Q: How does a minibinder grip a surface crowded with glutamates, yet broken up by aromatic rings and exposed backbone? That is the problem posed by this site on an ASCH domain-containing protein from Pyramidobacter.

Target: MKALSVRQPYAWFIESGEKEVEYRTWKTDYRGDLLICASTNREPGIVEEFGVEGMKQCPAGVAVCVATLADIQPTEGIWGWILKNPRPVEYFPVKGKLHLFEVDDGLIRFSERRCKTPTELEQEPEFD

Starting binder: KKVKLTKREKRKLAKGIRDVIEYFESGGRVSKKEFVDGLQAIMYVLLVIARKIAKVYGLSEEEYEELKQGLYNMMVKFLEELAKMRAEYEASQ

Here is the predicted structure of the unmutated complex.
Amino acid sequence: MKALSVRQPYAWFIESGEKEVEYRTWKTDYRGDLLICASTNREPGIVEEFGVEGMKQCPAGVAVCVATLADIQPTEGIWGWILKNPRPVEYFPVKGKLHLFEVDDGLIRFSERRCKTPTELEQEPEFD
Amino acid sequence: KKVKLTKREKRKLAKGIRDVIEYFESGGRVSKKEFVDGLQAIMYVLLVIARKIAKVYGLSEEEYEELKQGLYNMMVKFLEELAKMRAEYEASQ
């Protein structure tokens, strides 16, 4: 399966369905299922924003879900990748590569895991 | 009621906006990669805003999806305006 490396928490946002557009400097003619792999580096501040439960949703260095690459839209010299129908997979280690790379289909097992979403873990808003 | 951003969210948004704007300014100080990273940061904070609005105002799932689409459309129009301003400036050189 073609795979794409994505930094956490963005991979979690894709898995949850909250993030539908992934921006890249490059495009592909490929359309179809894409294995989303969490890169080894995370954005800072995940615990601060979503607590320890949110960090548990943000493993690094593993495959996390399959999403359908439905379209790529140009936006001012960069590319918006339109991702649909995210489906969690059992975590397994993946060494990411630049651009699209191949992962053996035999490693991919769809999970019954229910992803706790960023919306479900959002801290209560402050009021003035 | 008001929707508030954390200090980290505000800094992430401010840096993202700066990098996006500077990408369309002359001088080549912001790379295409930095532009994409800045845009991703903006989109992250827009999604945070959408979630906070949905919670504060009790939006239905359909209303929440419409809000997200509106924020994406607003960002696209913002980028289009920056590109237009850059093109007009370069045409005047």

A: The binder lays its second helix across the site, flanked by its first and third. All structures and binding changes here are computed predictions, not experimental observations. Each mutant is compared with the template, the best design so far, and mutations always refer to the binder.

Q: What does R51Y do in the second helix?

A: It comes out far behind in the prediction. Binder R51 forms salt bridges with target E18 and E122, which tyrosine cannot replace. The mutant has no reliable placement, so blaming that loss is only a guess.

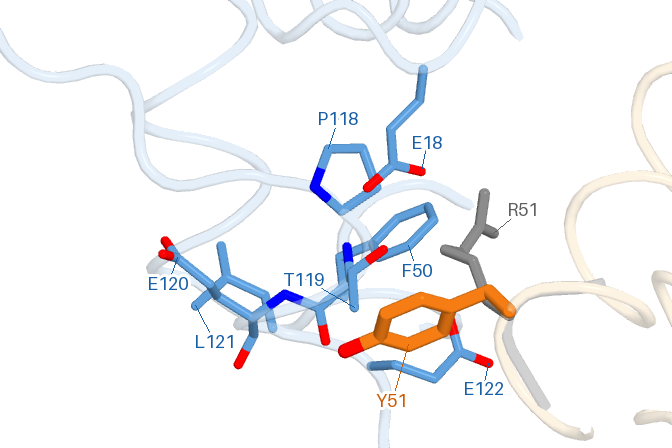
R51Y, overlaid on the earlier design's pose near target E18, F50 and E122, with the old side chain gray, the new orange and target residues blue. Here and below, any dashes link polar atoms that lie close in one sampled model; a bond that most other predictions lack is treated as absent in the text.

Q: And F24H/V36W/M43F?

A: Predicted binding is greatly reduced. In the template, F24 meets target E76, M43 meets target Y23, and V36 nestles against target Y23, R24, T25 and I78. Tryptophan may be too bulky there, but no dependable complex emerges and no single mutation can be blamed.

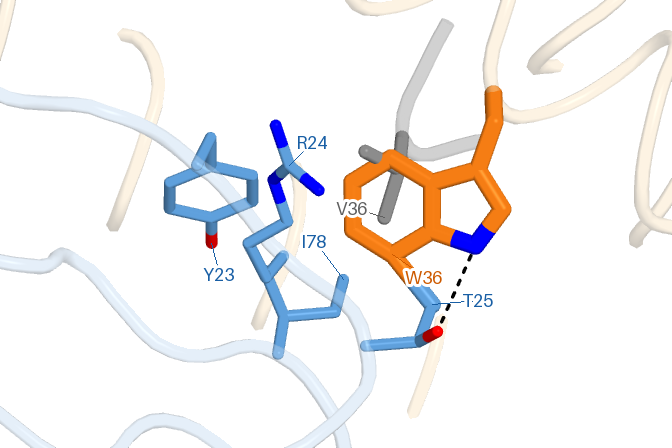
V36W beside target Y23, R24, T25 and I78.

Q: What about E9Q, in the first helix?

A: The modelled interface improves, and this becomes the template. Binder E9 sits near the like charges of target E49 and E122. Glutamine keeps a similar shape without the charge and hydrogen-bonds to E49, plausibly turning repulsion into attraction.

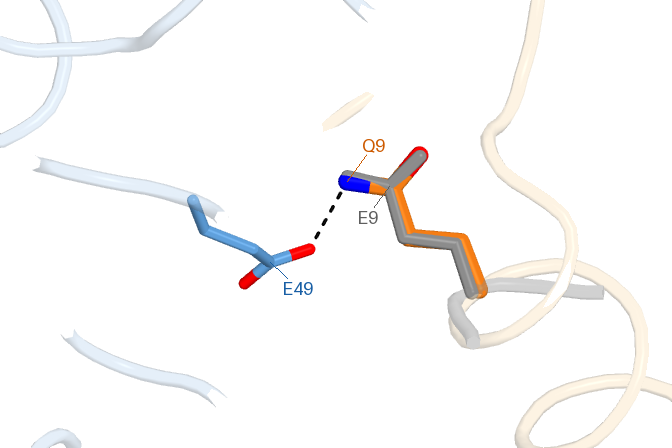
E9Q next to target E49.

Q: How does M43Q fare in the second helix?

A: It scores above the template and is carried forward. Methionine only grazes target Y23, whereas glutamine hydrogen-bonds to target K19 and the backbone of V21. An amide can both donate and accept hydrogen bonds, which seems to suit this exposed strand.

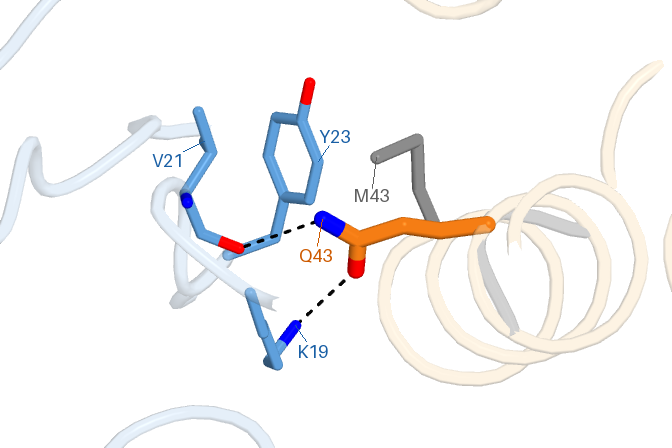
M43Q with target K19, V21 and Y23.

Q: And V48I, further along that helix?

A: Predicted binding is essentially unchanged, so valine stays. Either side chain only brushes target E49 and E122. Binder Y44 and L47 gain nonpolar contacts while R51 loses salt bridges, changes that may cancel.

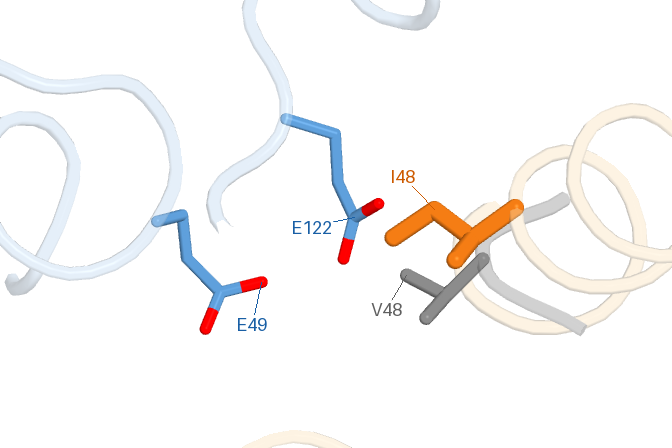
V48I near target E49 and E122.

Q: What does R51Y do on the present template?

A: It comes out ahead in the prediction and is kept. Tyrosine gives up salt bridges to target E18, E49 and E122 but still rests against F50, P118 and T119. Binder Y44 gains contact with target P9 and F50, and binder L47 with target F13. The same mutation falls far behind without E9Q/M43Q, so context matters. Perhaps arginine's charge becomes dispensable once binder E9 is neutralized.

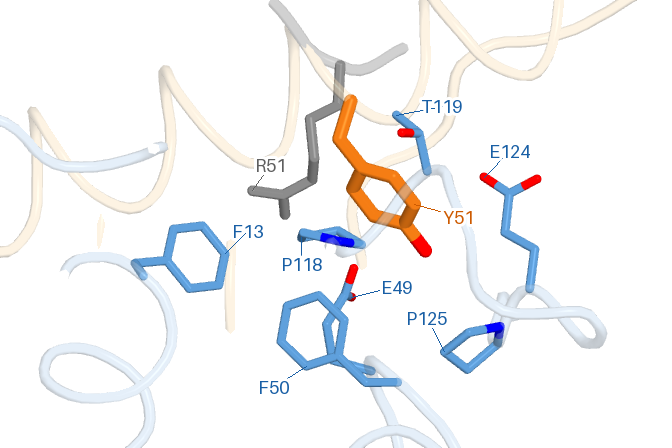
R51Y among target F13, F50, P118 and T119.

Q: What happens with Y23L/L39A/Q40R?

A: The modelled interface deteriorates sharply. In the template, binder Y23 skims target E76 and G77, L39 leans on the target's own Y23, and Q40 hydrogen-bonds to target K19, E22 and the Y23 backbone. Arginine could disrupt that network and alanine shortens the packing, but without a trustworthy bound structure the cause stays open.

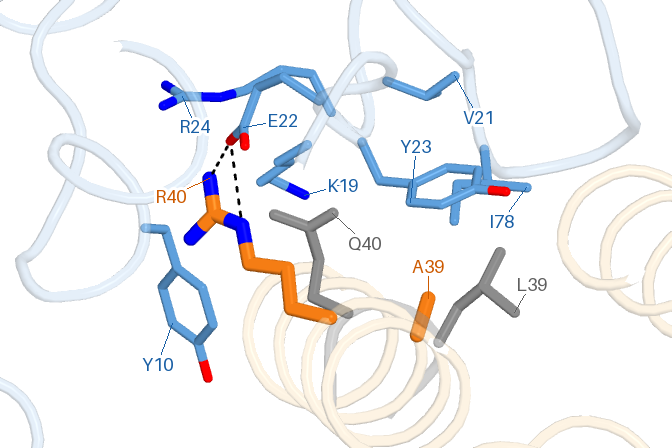
Q40R and L39A facing target K19, E22 and Y23.

Q: And A83L, in the third helix?

A: The predicted effect is strongly negative. Leucine presses on target E76, which alanine hardly reaches, and binder F35 loses its contact with that glutamate. Crowding a charged loop with a greasy group may be costly, though these small shifts do not fully explain the drop.

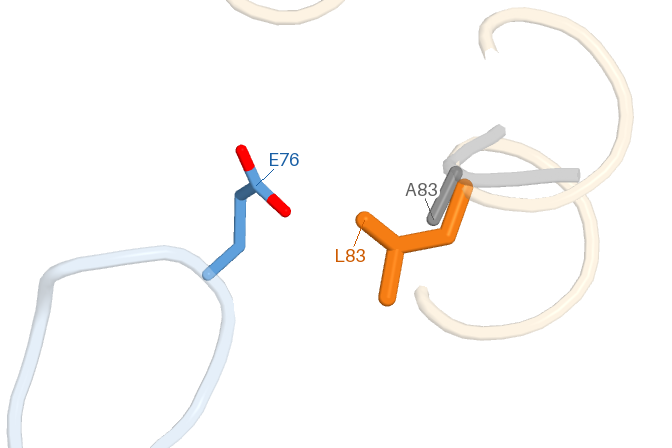
A83L beside target E76.

Q: What about K12R/L47W/K52H?

A: It scores far below the template. Binder K12 and K52 normally form salt bridges with target E43 and E49 respectively, while L47 fits against target F13, E18 and K19. Added bulk or lost charge could matter, but the mutant cannot be placed with confidence.

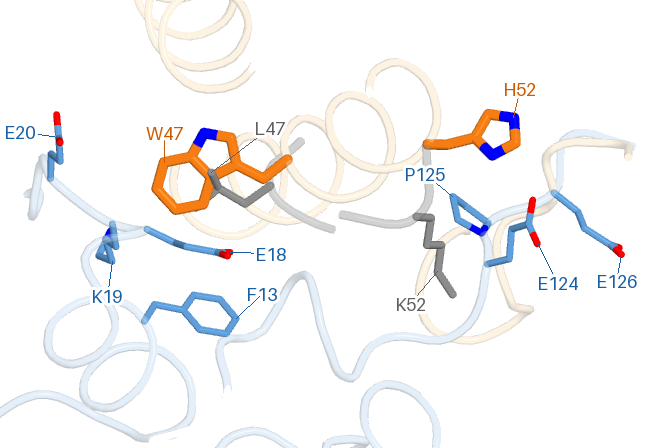
L47W and K52H with target residues including F13, E18, K19 and P125.

Q: How does V36A fare alone?

A: It comes out level in the prediction and is not adopted. Alanine still touches target I78 but gives up valine's contacts with target Y23, R24 and T25, suggesting that these add little.

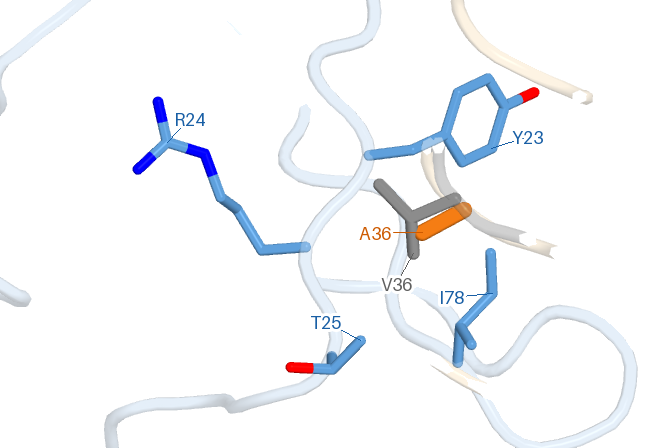
V36A facing target Y23, R24, T25 and I78.

Q: And V36A/Q40N/E61D?

A: Predicted binding is improved, and all three mutations enter the template. The shorter N40 keeps the hydrogen bonds to target K19 and the Y23 backbone but drops the one to E22. Binder A36 now touches target Y23, binder Y23 gains contact with target E76, and position 61 has no lasting contact before or after. Smaller side chains may let the helix settle better, but V36A alone is neutral and neither other mutation is isolated.

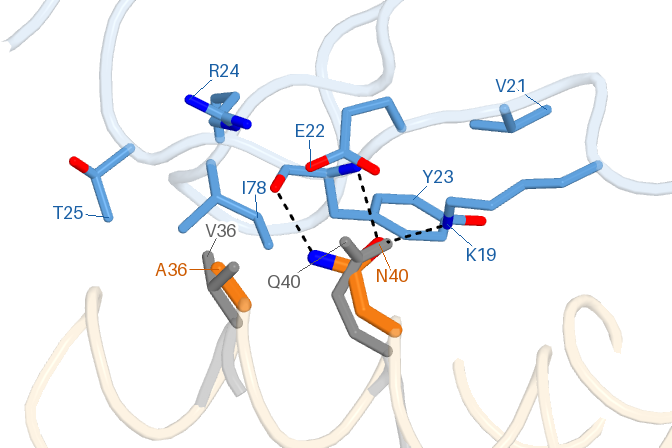
Q40N and V36A along target K19, E22, Y23 and I78.

Q: What does Y51W do?

A: It scores about the same, so tyrosine stays. Tryptophan covers the same target patch of F50, P118 and T119, reaches P125 and hydrogen-bonds to the P118 backbone. Extra contacts evidently need not bring a predicted gain.

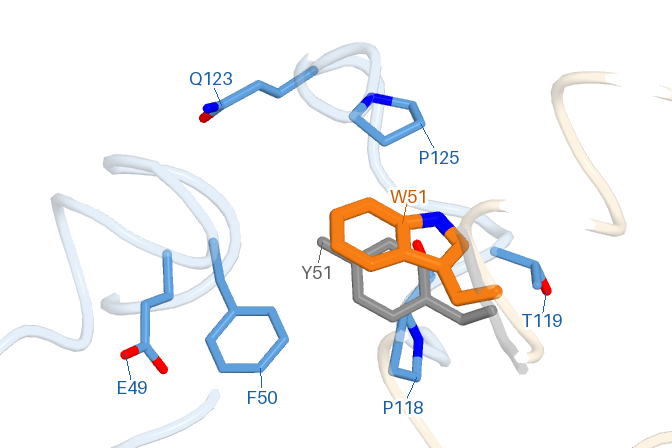
Y51W among target F50, P118, T119 and P125.

Q: And L39G?

A: Predicted binding is sharply reduced. Glycine loses most of leucine's contact with target Y23, and binder K32 lets go of target G77 and I78. Glycine also tends to destabilize helices, so both packing and rigidity may suffer.

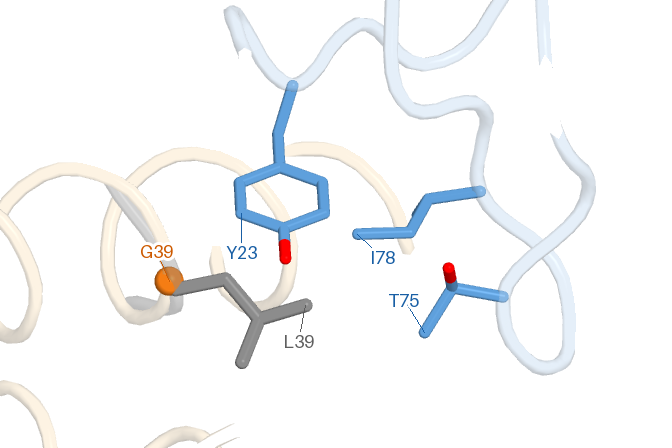
L39G near target Y23, T75 and I78.

Q: What about M75V, in the third helix?

A: The predicted effect is neutral, and the template stands. Methionine touches target Y23 while valine makes no persistent contact, so this interaction appears dispensable.

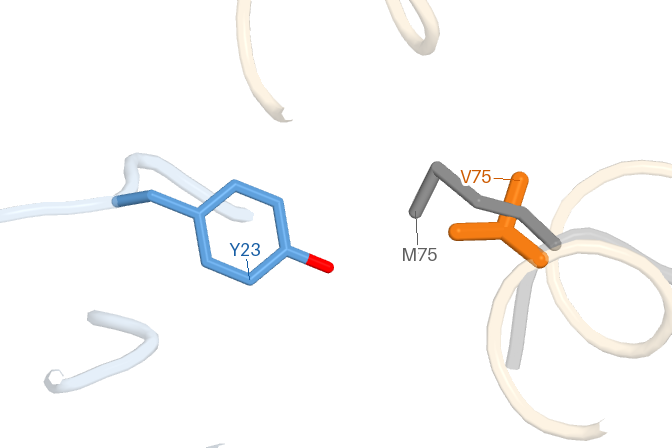
M75V beside target Y23.

Q: How does R8M fare in the first helix?

A: It ties with the template in the prediction and is not kept. Methionine still lies against target P44 and G45 but loses the salt bridge to E48. Ion pairs exposed to water often contribute little, which may apply here.

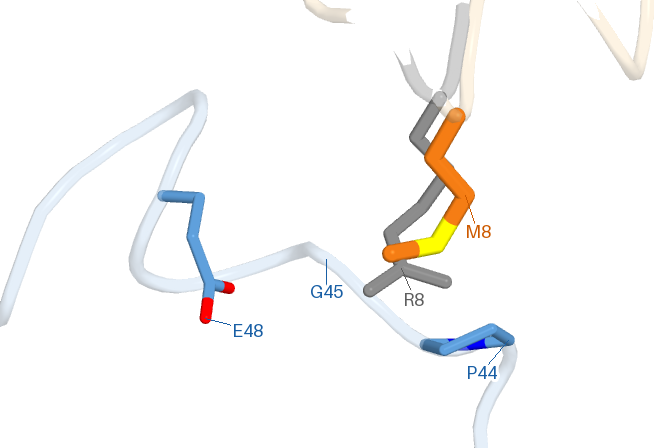
R8M with target P44, G45 and E48.

Q: And K2F, in the N-terminal loop?

A: Predicted binding is about the same, so lysine remains. It has only glancing contact with target F127, and phenylalanine finds no steady partner despite that nearby ring.

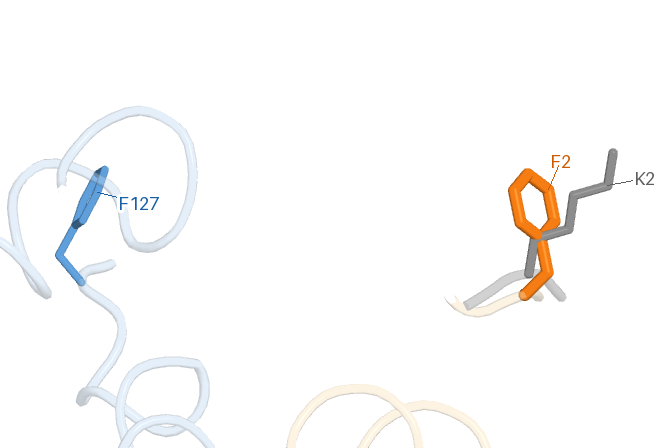
K2F near target F127.

Q: What does T6M do, just before the first helix?

A: The modelled interface holds steady, and threonine stays. Methionine extends the contact from target E48 to E49, while binder Q9 loses its packing against E49, possibly an even trade.

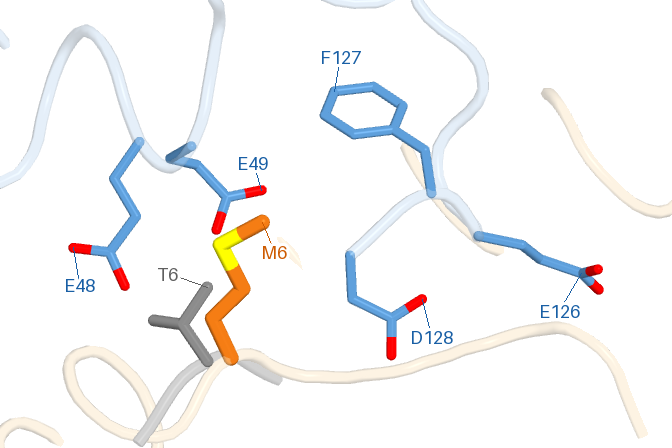
T6M with target E48, E49 and F127.

Q: And N40I?

A: This mutant falls far behind in the prediction. Isoleucine touches target Y10 and Y23 but cannot make asparagine's hydrogen bonds to K19 and the Y23 backbone. Covering polar groups without giving them a partner probably costs more than the packing returns.

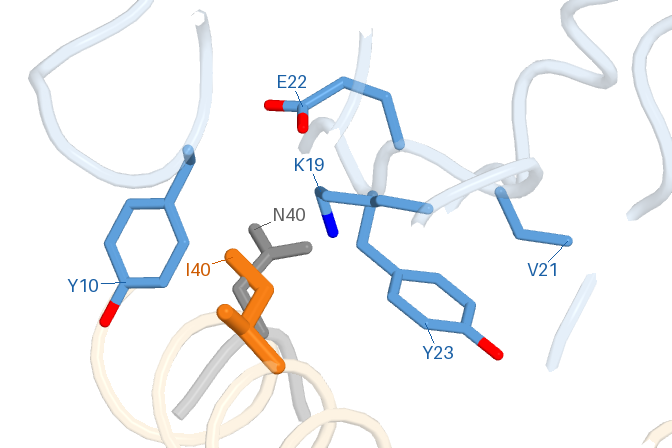
N40I facing target Y10, K19 and Y23.

Q: What about L47K?

A: The modelled interface deteriorates greatly. Lysine hydrogen-bonds to the backbone of target E18 but gives up leucine's contacts with target F13 and K19, and binder K12 loses its salt bridge to target E43. Even on an acidic surface, a spot between a ring and a lysine seems to prefer an uncharged side chain.

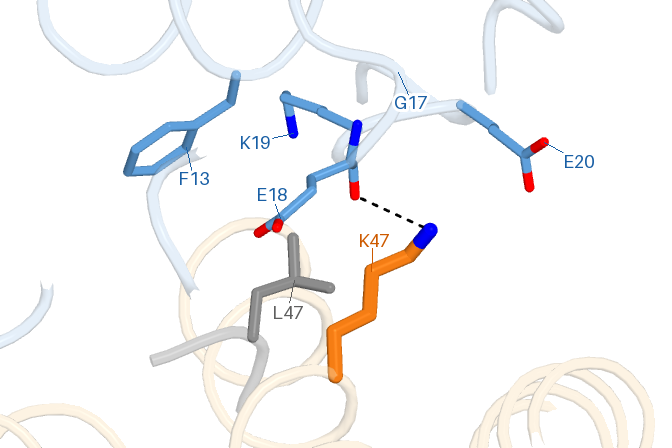
L47K beside target F13, E18 and K19.

Q: Which design is best overall?

A: The template carrying E9Q/V36A/Q40N/M43Q/R51Y/E61D. It scores far above the start, with a confidently predicted interface.

Final binder: KKVKLTKRQKRKLAKGIRDVIEYFESGGRVSKKEFADGLNAIQYVLLVIAYKIAKVYGLSDEEYEELKQGLYNMMVKFLEELAKMRAEYEASQ

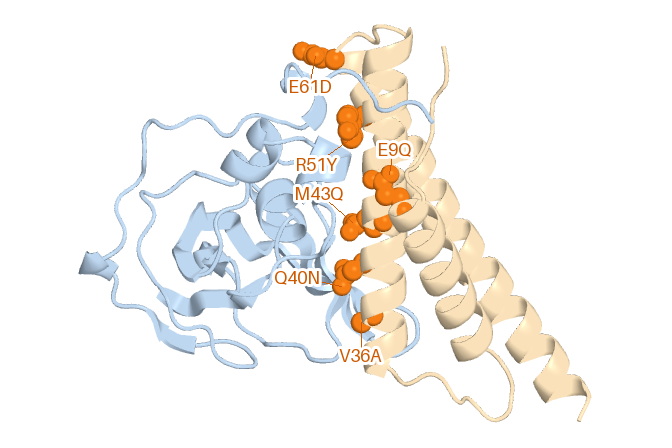
The final complex, with the target pale blue, the binder pale orange and side chains that differ from the start as orange spheres.

Q: So what does this target want from a binder?

A: The predictions favor a second helix that matches the surface patch by patch. Amides at binder positions 40 and 43 satisfy target K19 and the neighboring strand backbone. Leucines at 39 and 47 cover target Y23 and F13, with a small residue at 36. Binder Y44 and an aromatic ring at 51 meet the patch around target F50, though that ring is favored only with E9Q/M43Q already present. Position 9, facing target glutamates, does better as a neutral amide than as an acid.

The predictions argue against glycine at 39, a nonpolar replacement at 40, lysine at 47 and extra bulk at 83. The mutations at 2, 6, 8, 48 and 75 make little difference, so the hydrogen bonds and packing of the central helix deserve attention first.